# Design review: a nanobody against an AlpA family regulator

The nanobody covers a patch of helices and adjoining loops on an AlpA family transcriptional regulator from Paracoccaceae. This surface mixes aromatic and aliphatic side chains with glutamates and a threonine-rich stretch near the C terminus.

Target sequence: MDKNRLLSRDEVAEIYGISKRFLETAAMRDASPPAVRLGHRTVRYRVADIEAWIEAQTGTTTDRSGSG

Starting nanobody: QVQLQESGGGLVQAGGSLRLSCAASAAIDGFFFHGWYRQAPGKERAAAAAAYRSGSTRAADSVKGRFTISRDNAKNTVYLQMNSLKPEDTAVYYCAAARFDDSIRQYWGQGTQVTVSS

A model of the two together, with the target as the first chain:
């Protein structure tokens, strides 16, 4: 998948299994994936940022070249 | 609670191959991340390979082109194919997985020893 592709919340949920509800309420939990705002109501997620965030949430210590 | 069990480790000569297996006690199609980590004597545990639910994979620079991670959802198993093994690949290899359950939950196996002799 293109690492610069921007995904909707629905696409993130379908591809990665991270619930849309989690993404919608992420600001309230101080543990949200980085987001890109496109216009007034449009929120997107870059594939590279989602995958880096996933690895940061899952792994313990990784070397600096692997941290994303 | 999900359990992960590694197998397939052992002693192998340099240039050889091994395939590690990580069997999960639950279906793996819901996991958004699988990783293989390794810890060599006197070193910190470091990522070797990762697979995402998207189908994307990543390998550390030191093993790129030699190690391939794969998933078999029907067998609830994740594999690490290790080719062209070198003595510096000697380590305990750990399987890790993550899924979403109200928050991100991570699971780790106990590790399997891989020893590469010259």
């Amino acid at each position: 998948m293109d690492k610069n592709r921007l995904l909707s919340r629905d696409e993130v949920a379908e591809i990665y299994g991270i619930s849309k509800r989690f993404l919608e309420t992420a600001a309230m939990r101080d543990a949200s994936p980085p987001a890109v705002r496109l216009g007034h109501r449009t929120v997107r997620y870059r594939v590279a940022d989602i995958e880096a965030w996933i690895e940061a949430q899952t792994g313990t210590t990784t070397d600096r070249s692997g941290s994303g | 609670q999900v359990q992960l069990q590694e197998s397939g480790g052992g002693l192998v000569q340099a240039g050889g191959s091994l395939r590690l297996s990580c069997a999960a006690s639950a279906a793996i199609d819901g996991f958004f991340f699988h990783g293989w980590y390794r810890q060599a004597p006197g070193k910190e545990r470091a990522a070797a390979a990762a697979a995402y639910r998207s189908g994307s994979t990543r390998a550390a620079d030191s093993v790129k082109g030699r190690f391939t991670i794969s998933r078999d959802n029907a067998k609830n198993t994740v594999y690490l194919q290790m080719n062209s093994l070198k003595p510096e690949d000697t380590a305990v290899y750990y399987c890790a997985a993550a899924r979403f359950d109200d928050s991100i939950r991570q699971y780790w196996g106990q590790g399997t020893q891989v020893t590469v002799s010259s």

One part of the patch includes target Y16, I18, S19 and F22, and the other runs from target E51 to G59. Each chain is numbered sequentially, with no antibody scheme, and residues belong to the nanobody unless marked as the target's. All structures and effects on binding are computer predictions, not measurements. Each mutant is compared with the parent sequence, meaning the best design up to that point.

## 1. R53L

The predicted effect of R53L, in CDR2, is negative. The arginine rests against target Y16, whereas the leucine mutant cannot be placed reliably on the target. This position may prefer a long side chain with a charged tip to a branched hydrocarbon.

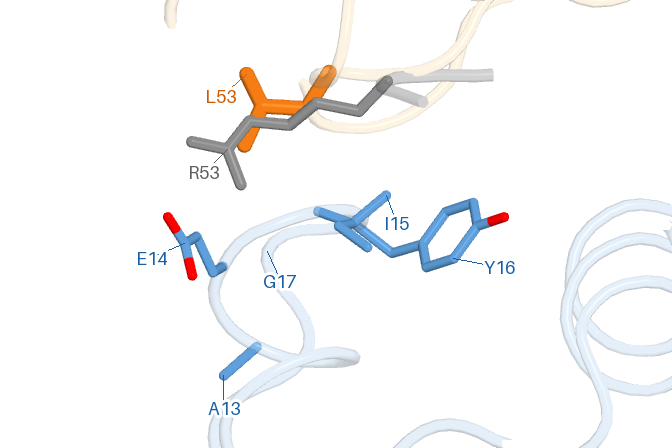
R53L near target I15, Y16 and G17, with the old side chain in gray, the new one in orange and target residues in blue. Throughout, dashed lines are the polar contacts of just the one model drawn; only those that persist from model to model count as bonds in the text.

## 2. F33Y and A98D

Together, F33Y in CDR1 and A98D in CDR3 have a negative predicted effect. In the parent sequence, F33 lies against target I54, E55 and T58, and A98 also meets target T58. The mutant's binding geometry is uncertain. Burying a carboxylate in place of a methyl group could be costly, but this pair does not separate the two mutations.

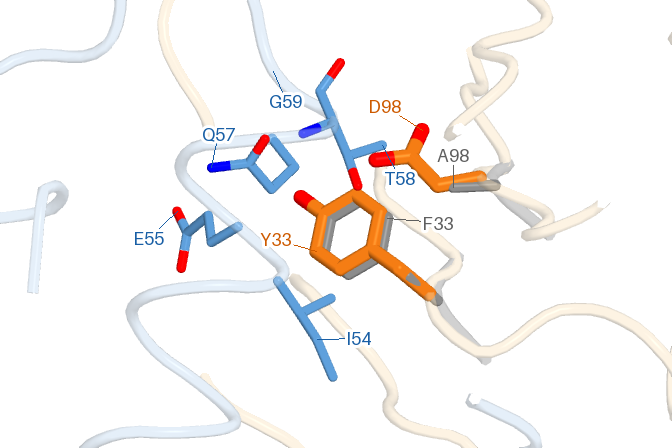
F33Y and A98D laid onto the parent's pose, near target I54, E55 and T58.

## 3. S56E

For S56E in CDR2, the predicted effect is negative. The serine forms a hydrogen bond with target E51, and no dependable arrangement emerges for the mutant. A likely reason is that glutamate replaces a hydrogen bond donor with a negative charge facing another acid.

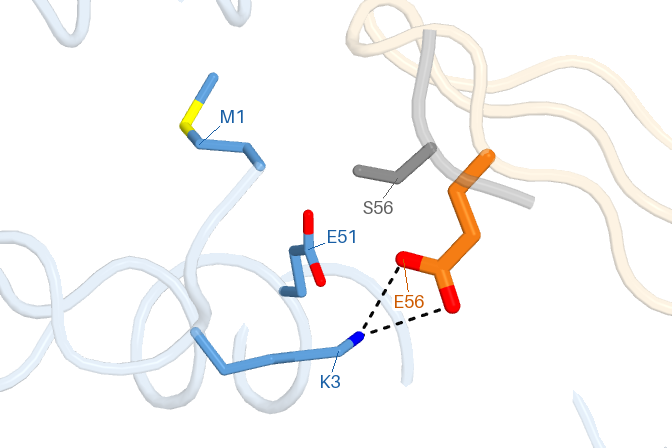
S56E with target M1, K3 and E51.

## 4. Y52S and Q106P

Combining Y52S in CDR2 with Q106P in CDR3 gives a negative predicted effect. Y52 contacts target E51 and I54 and hydrogen-bonds to target E55, while Q106 touches target T58. The mutant has no well-defined placement. Serine probably cannot reach across the tyrosine's site, and proline may distort CDR3, so either could be responsible.

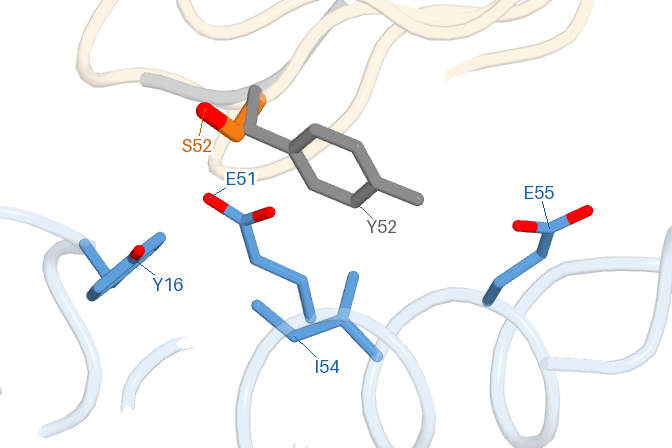
Y52S laid onto the parent's pose, among target Y16, E51, I54 and E55.

## 5. F32K and Y52H

The prediction for F32K with Y52H is negative. F32, in CDR1, sits among target Y16, I18 and I54, a hydrophobic setting that probably suits lysine poorly. Histidine keeps a ring at position 52 but lacks the tyrosine's reach toward target E55. These inferences rest on the parent's contacts, because the mutant complex is too uncertain to interpret.

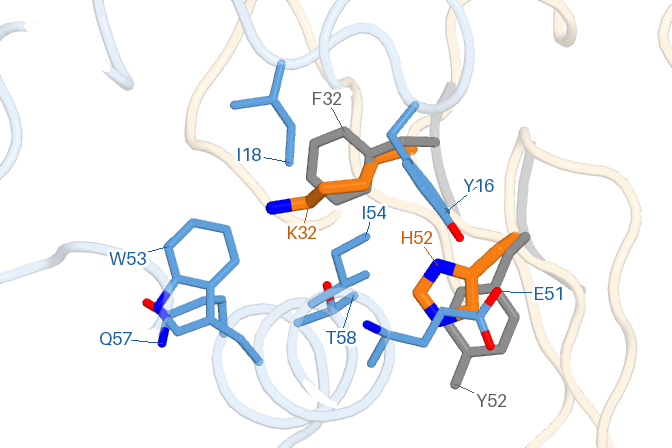
F32K and Y52H laid onto the parent's pose, near target Y16, I18, I54 and E55.

## 6. I104L

I104L, in CDR3, leaves predicted binding about the same. Isoleucine touches target W53, whereas leucine meets target Q57, and Q106 picks up a contact with target T61. The similar side chains appear to trade one contact for another, and the parent sequence keeps I104.

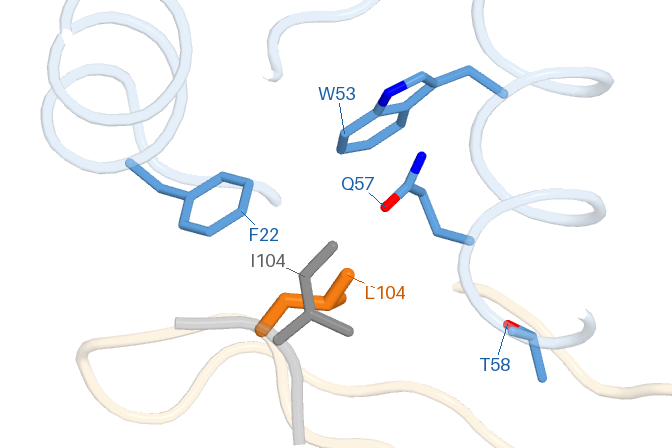
I104L with target F22, W53, Q57 and T58.

## 7. F32Y and R58I

F32Y paired with R58I has a negative predicted effect. The first mutation adds a hydroxyl beside target Y16, I18 and I54, and the second removes the CDR2 charge that forms a salt bridge with target E55. Both are plausible costs, although the mutant yields no trustworthy structure to distinguish them.

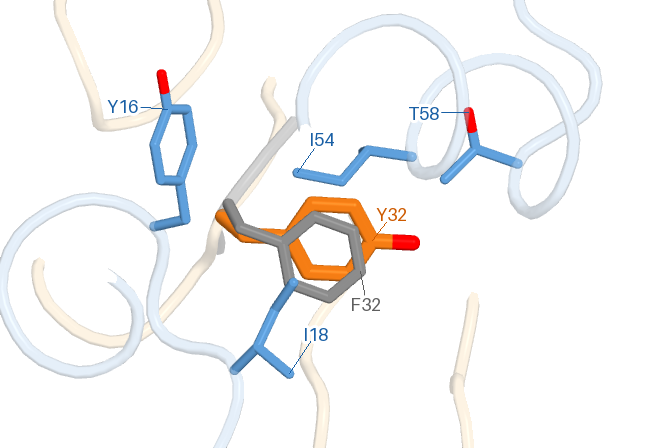
F32Y with target Y16, I18, I54 and T58.

## 8. F33Y and D102G

With F33Y and D102G, the predicted effect is positive, and both mutations enter the parent sequence. Y33 meets target I54, E55 and T58 just as phenylalanine does, and neither residue at CDR3 position 102 holds a lasting contact with the target. These contacts do not explain the gain, and neither mutation can take sole credit. Tyrosine is tolerated here, which points toward A98D as the liability in mutant 2.

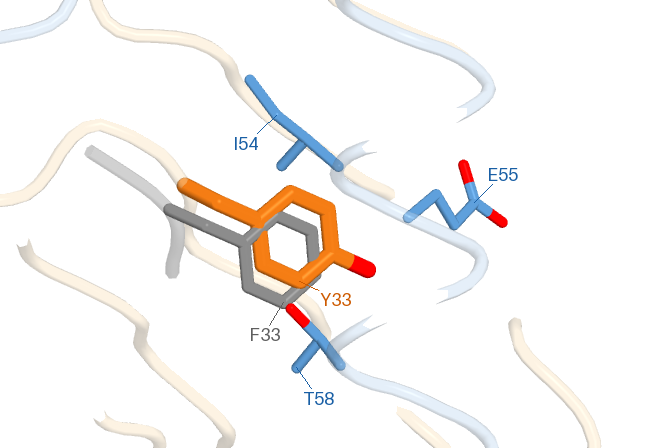
F33Y with target I54, E55 and T58.

## 9. R53K and S56T

The CDR2 pair R53K and S56T produces a negative predicted effect. In the current parent sequence, R53 contacts target I15 and Y16 and hydrogen-bonds to the target I15 backbone. Lysine only grazes that region. T56 merely brushes target M1 and E51, losing the serine's hydrogen bond to the latter.

Nearby, Y52 gains contact with target Y16 but loses its bond to target E55, and S54 loses its hold on target Y16 and E51. Even conservative mutations, taken together, seem able to loosen this polar network.

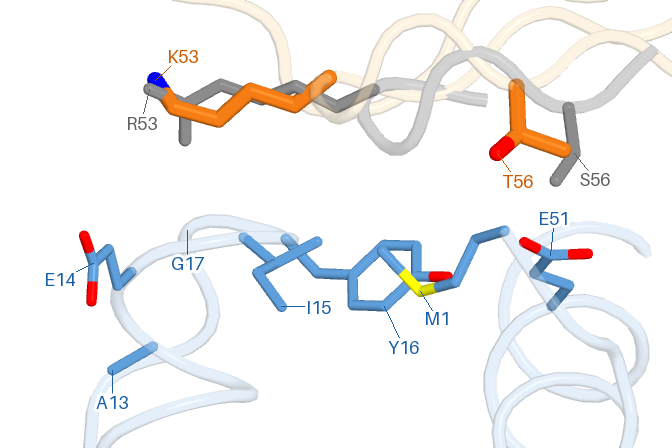
R53K and S56T with target M1, I15, Y16, G17 and E51.

## 10. S54G and F100W

The predicted effect of S54G in CDR2 with F100W in CDR3 is negative. Serine touches target Y16 and hydrogen-bonds to target E51, while glycine only skims target M1 and I15. Tryptophan keeps the phenylalanine's contacts with target I18, S19 and F22 and adds target G17.

Y52 gains target Y16, but F32 loses target I18, R53 loses target Y16 and I104 loses target F22. A looser CDR2 or a bulkier ring could be disturbing these neighbors.

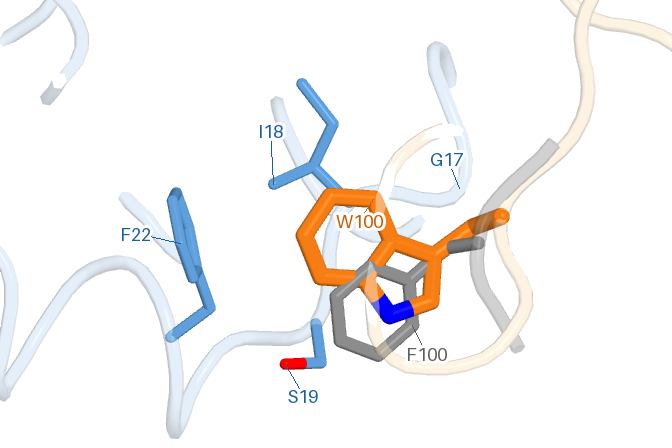
F100W with target G17, I18, S19 and F22.

## 11. S54D

S54D has a strongly negative predicted effect. It replaces the serine that contacts target Y16 and bonds to target E51, and the mutant finds no convincing position on the target. As with S56E, repulsion from target E51 is the likely cause.

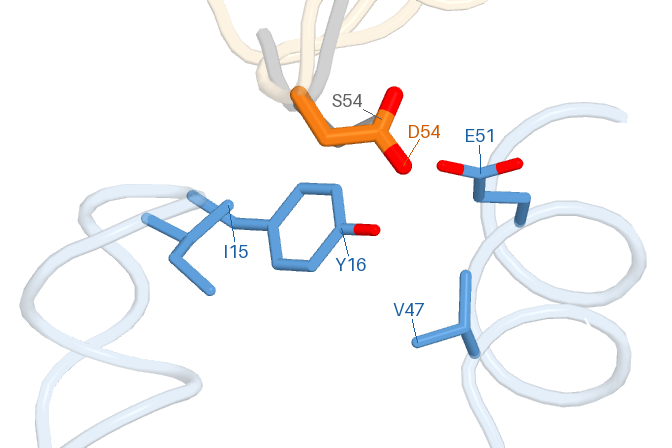
S54D laid onto the parent's pose, near target I15, Y16, V47 and E51.

## 12. F32I

F32I has a strongly positive predicted effect and joins the parent sequence. Isoleucine keeps the contact with target I54 and exchanges target Y16 and I18 for target G17. CDR2 adjusts too: Y52 gains target Y16, R53 gains target G17, and S54 moves its hydrogen bond from target E51 to target Y16. I104 loses target F22.

A smaller side chain that is still hydrophobic may let CDR2 settle around target Y16. The bond between S54 and target E51 appears dispensable in this arrangement.

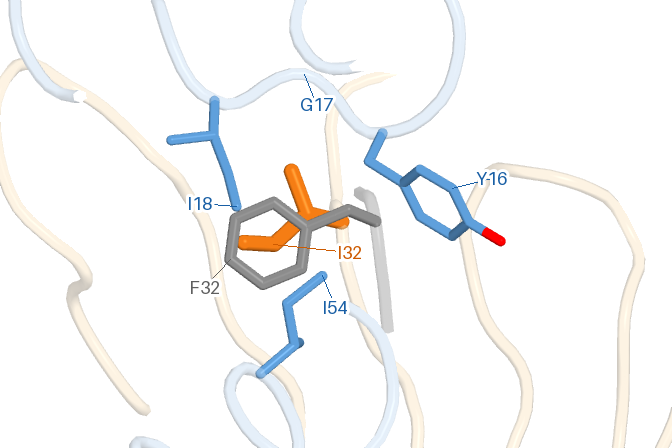
F32I with target Y16, G17, I18 and I54.

## 13. Y52E and F100L

For Y52E with F100L, the prediction is strongly negative. Y52 now spans target Y16, E51 and I54 and bonds to target E55, while F100 covers target I18, S19 and F22. The mutant lacks both rings, and its orientation is unresolved. A new acid beside target E51 and E55 is probably unfavorable, though the leucine may contribute as well.

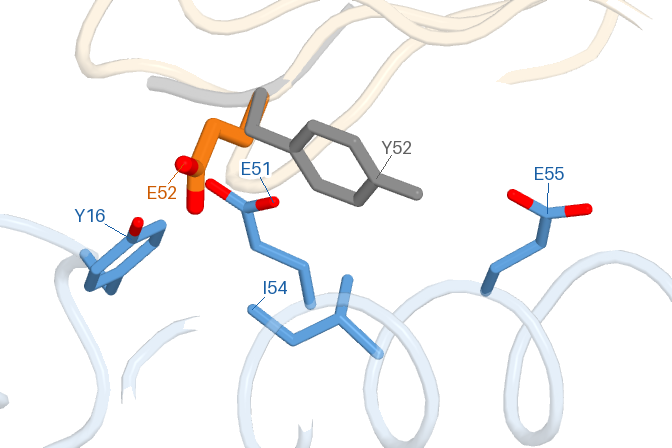
Y52E laid onto the parent's pose, among target Y16, E51, I54 and E55.

## 14. F100G

On its own, F100G gives a negative predicted effect. The ring's contacts with target I18, S19 and F22 give way to a faint touch on target G17 and S19. Glycine presumably leaves this largely hydrophobic spot uncovered and may also make CDR3 more flexible.

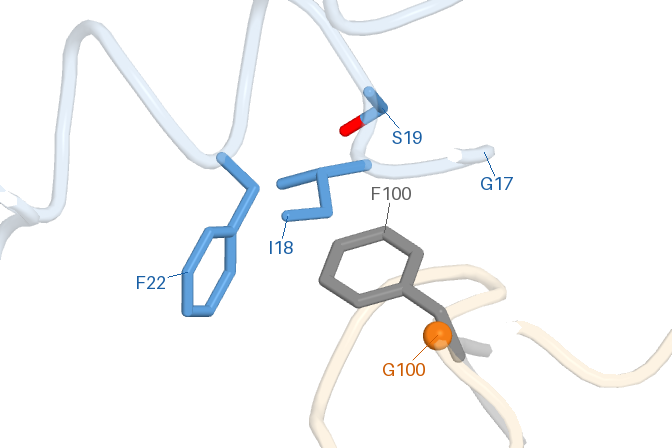
F100G with target G17, I18, S19 and F22.

## 15. R53K and A98L

The predicted effect of R53K with A98L is positive, and both are carried forward. Lysine retains the arginine's contacts with target Y16 and G17. Where alanine reaches only target T58, leucine also reaches target I54 and Q57. Framework residues Y37 and W108 leave target G59, with Y37 now touching and hydrogen-bonding to target T58. S54 gains a backbone-to-backbone hydrogen bond with target I15.

Leucine filling space against the helix is a plausible explanation, but no mutant isolates it from R53K.

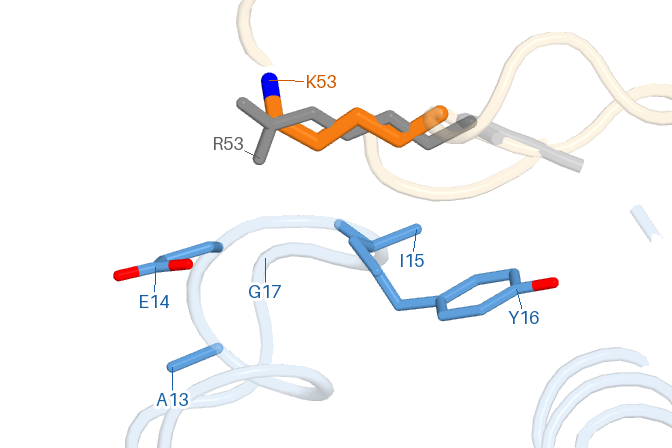
R53K with target I15, Y16 and G17.

## 16. Y52L and S54Y

Y52L together with S54Y has a strongly negative predicted effect. Leucine still meets target Y16, E51 and I54, but the tyrosine's hydrogen bonds to target E55, R64 and the E51 backbone disappear. Y54 leans on target I15 without the serine's backbone bond to it or its contact with target Y16.

The nanobody shifts: I32 reaches target I18, Y33 bonds to target E55, R58 forms a salt bridge with target E51, and K53 leaves target G17. The new contacts apparently do not make up for the lost CDR2 hydrogen bonds.

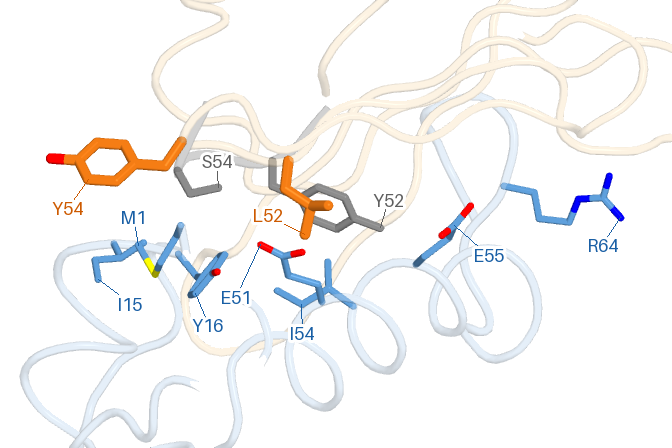
Y52L and S54Y with target I15, Y16, E51, I54, E55 and R64.

## The resulting design

The best design is mutant 15, which carries F32I, F33Y, R53K, A98L and D102G. Its predicted binding is far better than the starting nanobody's, and its interface is modelled with confidence.

Final nanobody: QVQLQESGGGLVQAGGSLRLSCAASAAIDGFIYHGWYRQAPGKERAAAAAAYKSGSTRAADSVKGRFTISRDNAKNTVYLQMNSLKPEDTAVYYCAALRFDGSIRQYWGQGTQVTVSS

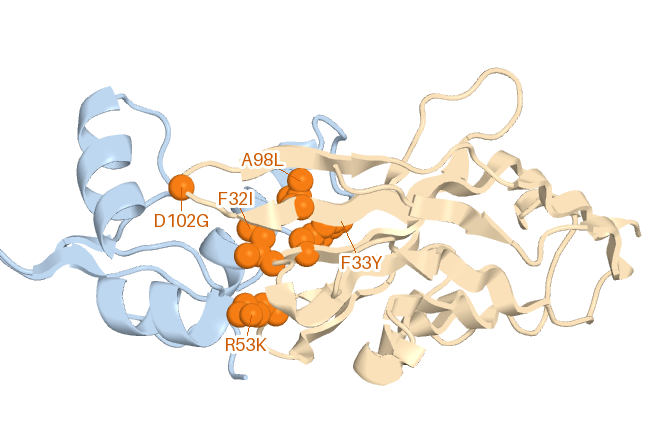
The final complex, with the target in pale blue, the nanobody in pale orange and side chains that differ from the start as orange spheres.

## What this target wants from a binder

The predictions favor well-fitted hydrophobic cover around target I54 and T58. Isoleucine at position 32 has the clearest support, as the only gain traced to a single mutation. Y33 and L98 also line this surface, though each arrives with a partner mutation, and Y37 adds a hydrogen bond to target T58. Phenylalanine at 100 suits target I18, S19 and F22, while position 104 accepts isoleucine or leucine.

In CDR2, they favor hydrogen bond donors and positive charge. Y52 supplies both a ring and polar bonds, and every mutant replacing it fares worse, although always alongside another mutation. Small serines at 54 and 56 bond to the target I15 backbone and target E51, respectively. R58 pairs with target E55, despite lying near the like charge of target R64, and arginine or lysine at 53 fits beside target Y16 and G17.

The clearest thing to avoid is an acidic side chain facing target E51. The predictions also disfavor leucine at 53 and removal of the side chain at 100. On the weaker evidence of paired mutations, they argue against added polarity at 32, an acid at 52 or 98, and a bulky ring at 54.